# Mutating a nanobody against a DUF3368 protein

The target is a DUF3368 domain-containing protein from Gammaproteobacteria.

Target sequence: MKRSIIVADAGPLIALAKLEQLELLHEIFSEVHVPETVYLEVTHHQARDDAQLLTSFIKASAELHPVLENSFVEELSQSLDDGEVQALALAQSLECGVLMDEARGRKIADYYEISVVGMLGVLLQAKQLGLIESVKPLIYQLQKANYRLSTGLVSKVLSLAKE

Starting nanobody, numbered sequentially along the chain: QVQLAETGGGLVQPGGARTLSCAASESLDNFVSIGWYRQAPGKPRELVAEITADGNTTYGDSLKGRFTISRDNAANTVNLQMNNLAPEDTALYYCNAELIKGWFSVNYWGQGTQVTVSS

This is the structural model for those sequences.
Amino acid sequence: MKRSIIVADAGPLIALAKLEQLELLHEIFSEVHVPETVYLEVTHHQARDDAQLLTSFIKASAELHPVLENSFVEELSQSLDDGEVQALALAQSLECGVLMDEARGRKIADYYEISVVGMLGVLLQAKQLGLIESVKPLIYQLQKANYRLSTGLVSKVLSLAKE
Amino acid sequence: QVQLAETGGGLVQPGGARTLSCAASESLDNFVSIGWYRQAPGKPRELVAEITADGNTTYGDSLKGRFTISRDNAANTVNLQMNNLAPEDTALYYCNAELIKGWFSVNYWGQGTQVTVSS
């Protein structure tokens, strides 16, 4: 059943672009939704390879949404940056989960009962579906690219992946 | 479902000390992290301290080394030692645990325990 719909935040999109694994989103989720604020954030510097990959991926494989302006957005803006606010607001509007790694955003999503998947969760699911062979090499690539990963999360994901 | 039970709250004099304890209904090794948040009236909930299964700790920015988090795997408890308490530490203290369920990030919260530092 294709009921896995997700709104993507900037961090995991950039991470997947750096890994050249953006197609995992299309293979795992039936629909990928991106707020305009997030799109602009991740594609702003077109000289960067990841920005070019993201421009192509989002135009071909994701649904782009205009900026939301409502009371929920105003409430979230007190605690989160614009991209995270828009991702959570869109996820609430679509009644779906959010792909988000930032710790404060994850806690706030939980408070509003918005399901959360992290970047390493995507890799774990990709391995379980046979889309990738190993999670560990990809984690090392992210660490070399200075993508912030919680040591507790890395340790737990590797354990669950049996690596 | 994970259950978290806080104990150790109460009234404390300024400069005093107190230890909060959080009992978890399953092994602490199942969690990505477990720790403490607090919420003072009219303020957002903020991180106090958290500890991962591999022993790494993170503290909130404003604590200046007055608080120490530790875990007791045999008792399935996480303890917050609070020293040199001040009126600004008055808050409802919540235990929080994060784990991966399937491939989703999931959080569980306790009911909270009140710490009140008299002025």

Every structure and every effect on binding here is computed rather than measured.

## The CDR loops and the target's helices

The first mutant changes the binder's N to E at position 96, G to N at 102, and N to D at 107. Both original asparagines hydrogen-bond to target K107, while G102 grazes target L124. If these mutations are engineered in, the target is predicted to find the binder a far looser partner. No reliable pose emerges, so contacts cannot explain why.

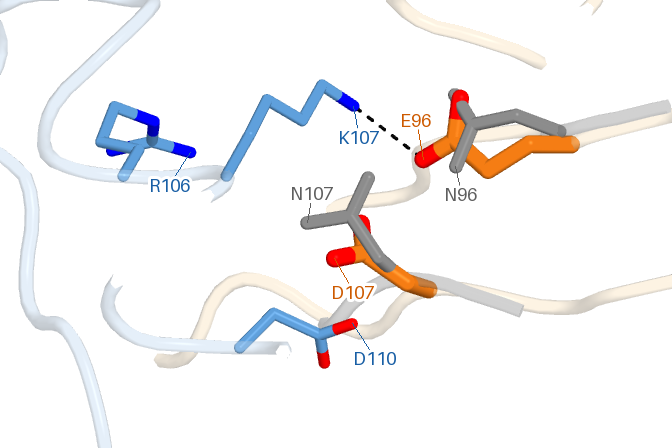
N to D at 107 and N to E at 96 near target R106, K107 and D110, with old side chains gray, new ones orange and target residues blue. Throughout, dashed lines are the polar contacts of just the one model drawn; the text goes by what most predictions agree on, which may be fewer bonds.

The starting design remains the incumbent, the best so far, and receives D to A at position 29, V to S at 32, and I to R at 100. D29 makes a backbone hydrogen bond with target K156, V32 rests against target L153 and K156, and I100 meets target L153 and L160. For this binder, the trio greatly hinders predicted binding. The pose is uncertain, but polar replacements plausibly suit those leucines poorly.

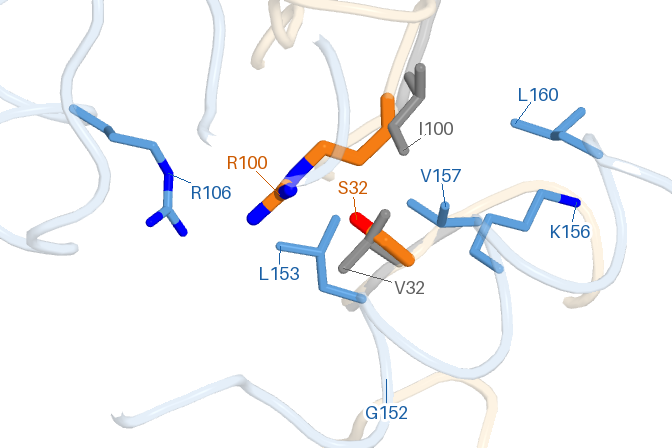
I to R at 100 and V to S at 32, overlaid on the incumbent's pose near target L153, K156 and L160.

Next come N to D at position 30, D to H at 54, and F to S at 104. Binder N30 brushes target K156, D54 brushes target T151 and G152, and F104 covers target S115 and V117. As modeled, the set appears to impair binding severely. There is no dependable pose, though serine would presumably leave target V117 less covered.

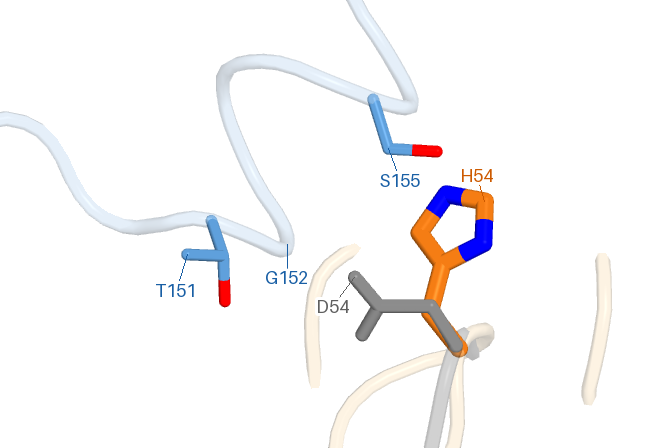
D to H at 54, overlaid on the incumbent's pose near target T151, G152 and S155.

Another mutant carries V to P at position 32, D to P at 54, and G to V at 102. Of the original binder residues, only V32 packs firmly, against target L153 and K156. With these mutations, predicted binding weakens sharply. The complex cannot be placed reliably. All three replacements restrict the backbone, which may distort the loops.

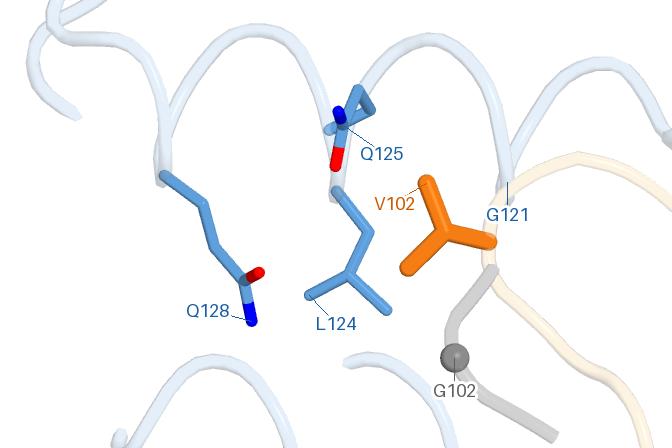
G to V at 102, overlaid on the incumbent's pose near target G121, L124 and Q125.

Now the mutations are N to F at position 30, E to D at 98, and W to Y at 103. Binder N30 is peripheral, E98 forms a salt bridge with target R106, and W103 lies across target I28, F29, V117, G121, V122 and Q125. Relative to the incumbent, the mutant is predicted to disfavor complex formation strongly. No trustworthy pose results, though tyrosine's hydroxyl may be unwelcome on that mostly nonpolar patch.

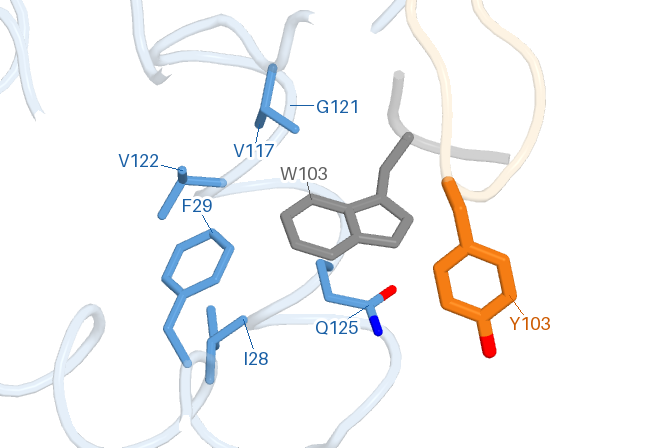
W to Y at 103, overlaid on the incumbent's pose near target I28, F29 and V117.

The next set is D to Y at position 29, D to N at 54, and E to M at 98. These binder acids supply, respectively, the backbone bond with target K156, a light touch on target T151 and G152, and the bridge to target R106. If they are replaced this way, the target is expected to find a much looser partner. Without a credible pose, the cause stays open.

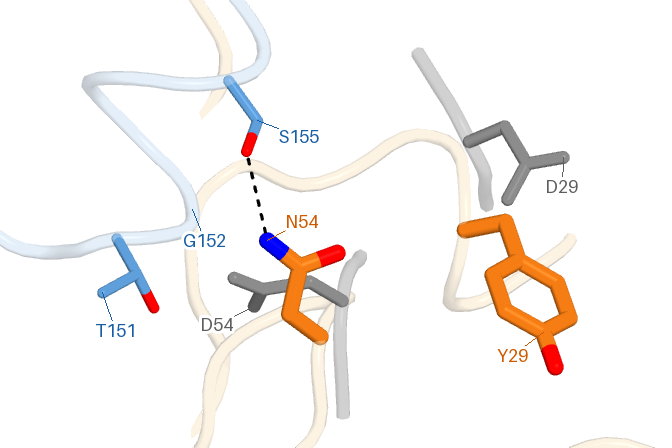
D to N at 54 and D to Y at 29, with target T151, G152 and S155.

## CDR3 beside target R106 and K107

Still on the starting design, A goes to V at position 53, S to E at 105, and N to D at 107. Binder A53 has no stable contact, S105 pairs backbone to backbone with target V116, and N107 touches target K107 and D110. For this binder, the combination helps predicted binding, and it becomes the incumbent.

V53 now meets target G152 and K156. E105 keeps the backbone bond and forms a salt bridge with target R106, while D107 forms one with target K107. Charge pairing and added packing probably outweigh repulsion from nearby target D101 and D110. D107 also appeared in the unsuccessful first mutant, a reminder that these outcomes belong to whole sets.

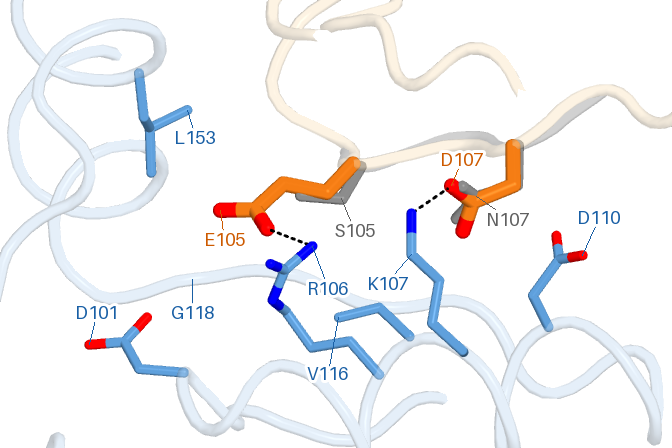
S to E at 105 and N to D at 107 near target D101, R106, K107 and D110.

This incumbent receives I to L at position 100, F to I at 104, and D to P at 107. The old residues contact target L153 and L160, S115 and V117, and K107 and D110, respectively. The modeled changes appear to impair binding greatly. L100 keeps its partners, but I104 meets target R3 instead. Binder positions 98 and 107 lose salt bridges, and E105 loses its backbone bond, suggesting that CDR3 has shifted.

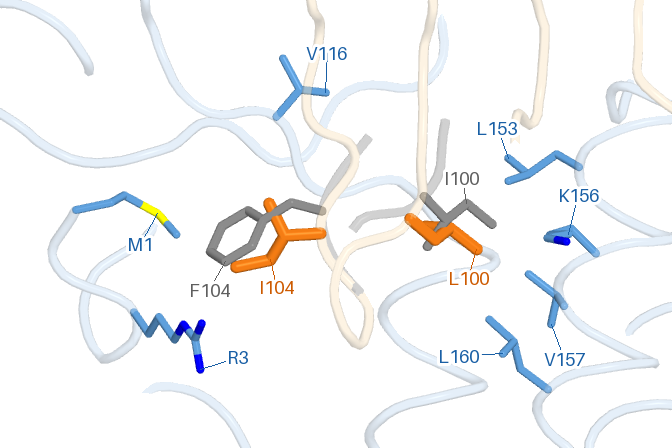
I to L at 100 and F to I at 104, with target R3, V116, L153 and L160.

## CDR3 and the surface around target V117

The following mutant has V to N at position 53, I to L at 100, and W to I at 103. Binder V53 and I100 lean on the target helix spanning G152 to L160, and W103 covers the nonpolar patch. With these mutations, predicted binding holds about steady, and the incumbent stays. N53 hydrogen-bonds to the backbone of target G152, and L100 makes only glancing contacts. I103 keeps all of tryptophan's partners except target I28, so a large ring seems unnecessary.

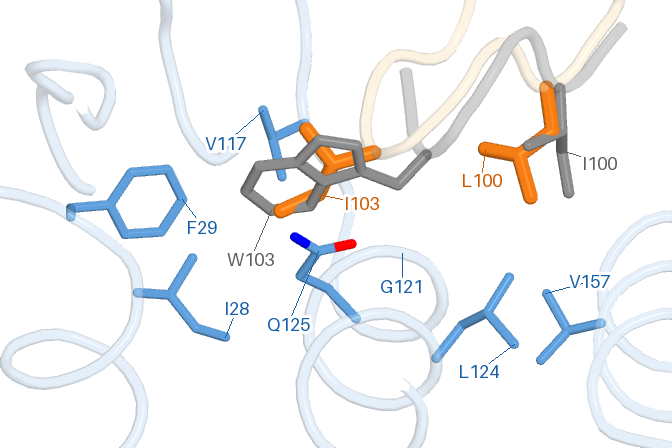
W to I at 103 and I to L at 100 near target F29, V117, L124 and V157.

I to L at position 100 returns with F to Q at 104 and D to Y at 107. At stake are packing on the target's leucines, cover for its S115 and V117, and the bridge to its K107. Relative to the incumbent, predicted complex formation seems unaffected, and nothing is carried forward. L100 still packs, Q104 nearly loses contact, and Y107 hydrogen-bonds to target R106 while lying against K107 and D110. Gains may offset losses.

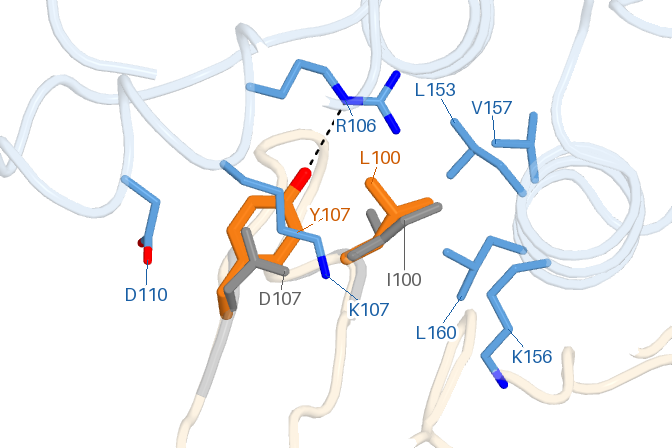
D to Y at 107 and I to L at 100, with target R106, K107, D110 and L153.

Next are E to L at position 98, W to I at 103, and F to Y at 104. In the incumbent, E98 bridges to target R106 and K107, while both aromatic residues touch target V117. If these changes are built in, the target is predicted to find a tighter partner, and this mutant takes over as incumbent.

L98 only skims the two basic residues, I103 sits on the nonpolar patch, and Y104 retains target S115 and V117. The bridges from position 98 thus seem dispensable here, perhaps because binder E105 and D107 already pair with those charges. The contacts do not explain the gain itself.

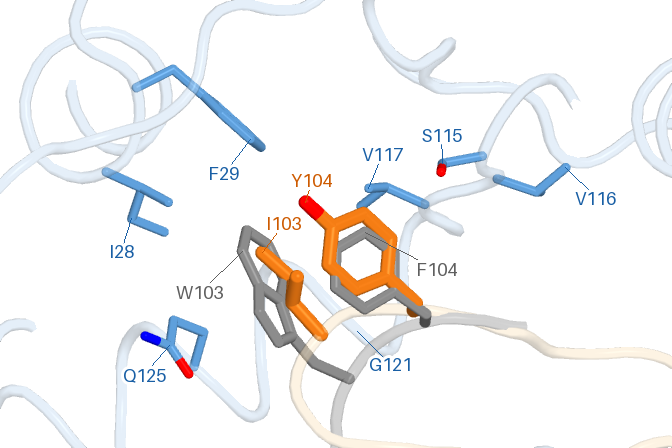
W to I at 103 and F to Y at 104 near target F29, S115 and V117.

On that background come D to Q at position 29, I to F at 103, and D to R at 107. Binder D29 bonds with target K156, I103 occupies the patch, and D107 pairs with target K107. For this binder, the set hinders predicted binding. Q29 keeps the backbone bond, and F103 reaches target S4 and I28 but leaves V122. Binder R107, Y37 and N96 all fail to hold target K107, plausibly because arginine repels the lysine.

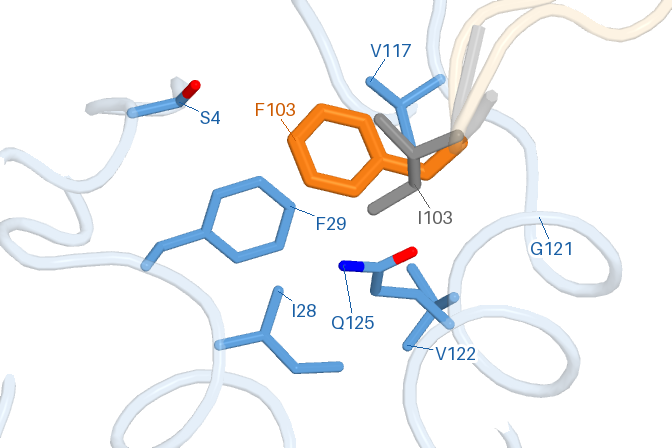
I to F at 103 among target S4, I28, F29 and V122.

## The helix from target T151 to L160 and the CDR3 contacts

The next mutant changes D to N at position 29, V to L at 32, and E to R at 105. Binder D29 and V32 both meet target K156, V32 also touches target G152 and L153, and E105 bridges to target R106. In the model, binding appears badly impaired. N29 keeps its bond, and R105 pairs with target D101 but sits close to positive R106. Binder L32 and T52 lose target G152. Repulsion, extra bulk against the helix, or both could be responsible.

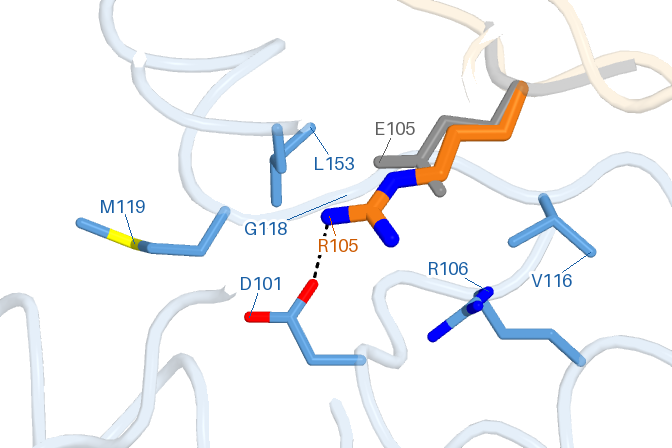
E to R at 105 near target D101, R106 and V116.

V to L at position 32 is then combined with N to Y at 96 and I to L at 100. Binder V32 and I100 share target L153 and K156, and N96 hydrogen-bonds to target K107. With this trio, predicted binding weakens greatly. Y96 keeps that bond, but L100 loses its close packing, L32 and V53 lose target G152, and binder D54 and N56 lose hydrogen bonds to target T151. Both L32 mutants loosen these helix contacts, hinting that leucine fits poorly there.

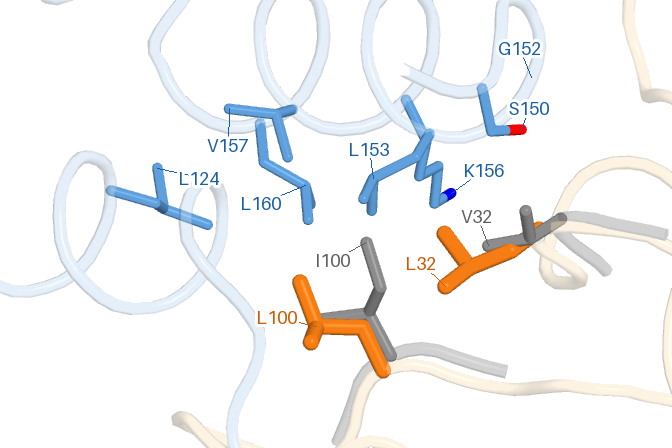
V to L at 32 and I to L at 100 near target G152, L153, K156 and L160.

Another mutant brings N to E at position 56, I to T at 103, and D to N at 107. The outgoing residues engage the target's T151, nonpolar patch and K107, respectively. Relative to the incumbent, the changes strongly disfavor computed complex formation. E56 still bonds to target T151, but T103 loses target F29 and V122, and N107 bonds to target D110, leaving K107. Reduced nonpolar burial and the missing salt bridge may both contribute.

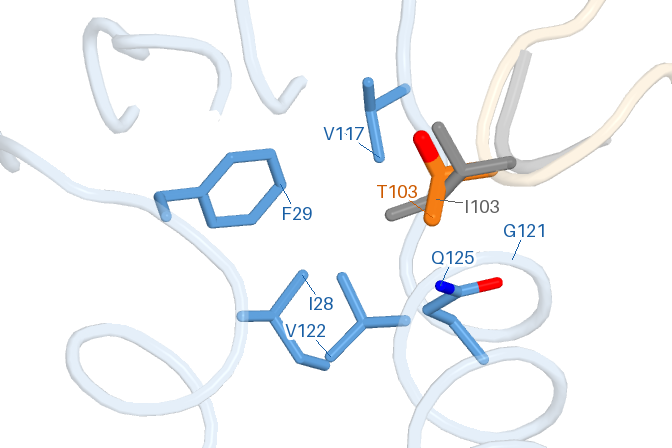
I to T at 103 near target F29, V117 and V122.

Now N goes to D at position 56, Y to Q at 104, and D to Y at 107. Binder N56 bonds to target T151, Y104 covers target S115 and V117, and D107 bridges to target K107. If these mutations are introduced, the target is expected to find a looser partner. D56 keeps its bond, but binder D54 moves from target T151 to S155. Y107 packs without a salt bridge, and Q104 makes little contact. Q104 and Y107 were tolerated together earlier, so D56 or the changed background may matter.

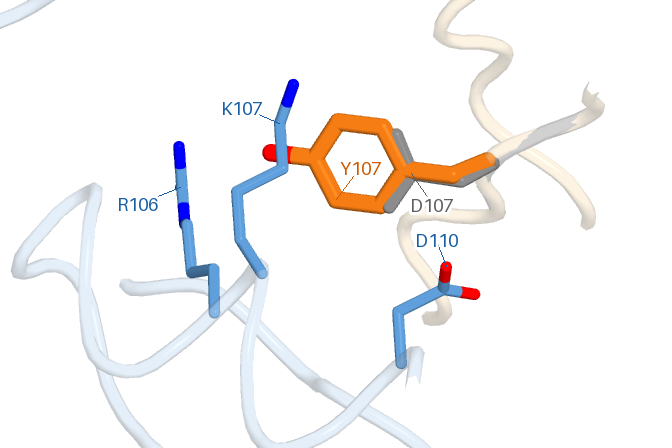
D to Y at 107 beside target R106, K107 and D110.

I to L at position 100 next joins I to M at 103 and E to L at 105. Binder I100 lies on target L153, K156 and L160, I103 on the patch, and E105 beside target R106. For this binder, the set is predicted to be roughly binding-neutral, and the incumbent stays. L100 touches only lightly, M103 trades target V122 for I28, and L105 packs against target R106 while keeping the backbone bond to V116. Packing may compensate for the lost salt bridge.

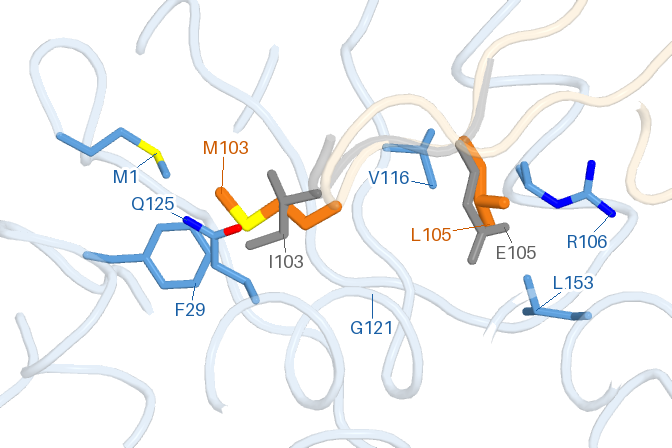
I to M at 103 and E to L at 105, with target F29, R106 and V116.

## The whole interface

The best design carries A to V at position 53, E to L at 98, W to I at 103, F to Y at 104, S to E at 105, and N to D at 107. Its predicted binding is far better than the starting design's, with moderate confidence in the modeled interface.

Final sequence: QVQLAETGGGLVQPGGARTLSCAASESLDNFVSIGWYRQAPGKPRELVAEITVDGNTTYGDSLKGRFTISRDNAANTVNLQMNNLAPEDTALYYCNALLIKGIYEVDYWGQGTQVTVSS

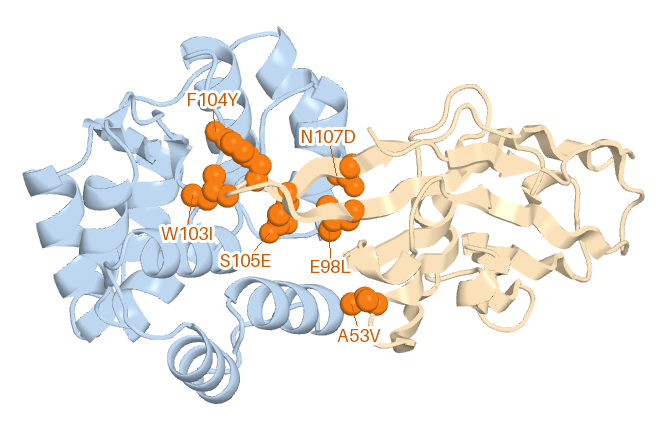
The final complex, with the target pale blue, the binder pale orange and side chains that differ from the start as orange spheres.

The predictions favor a binder whose CDR3 carries much of the interface. That means a nonpolar residue such as isoleucine at 103 against target F29, V117 and V122, preferably an aromatic at 104, and a backbone hydrogen bond from 105 to target V116. Acids at 105 and 107 suit target R106 and K107, although leucine and tyrosine, respectively, are tolerated in some combinations. With both acids present, position 98 needs no charge.

Along the target helix from T151 to L160, the predictions favor compact nonpolar side chains at binder positions 32, 53 and 100, with hydrogen-bonding groups at 54 and 56. They argue against arginine at 100, 105 or 107, polar groups at 103, leucine at 32, and proline at the loop positions tried. Each of these preferences is an inference, since no mutation is tested alone.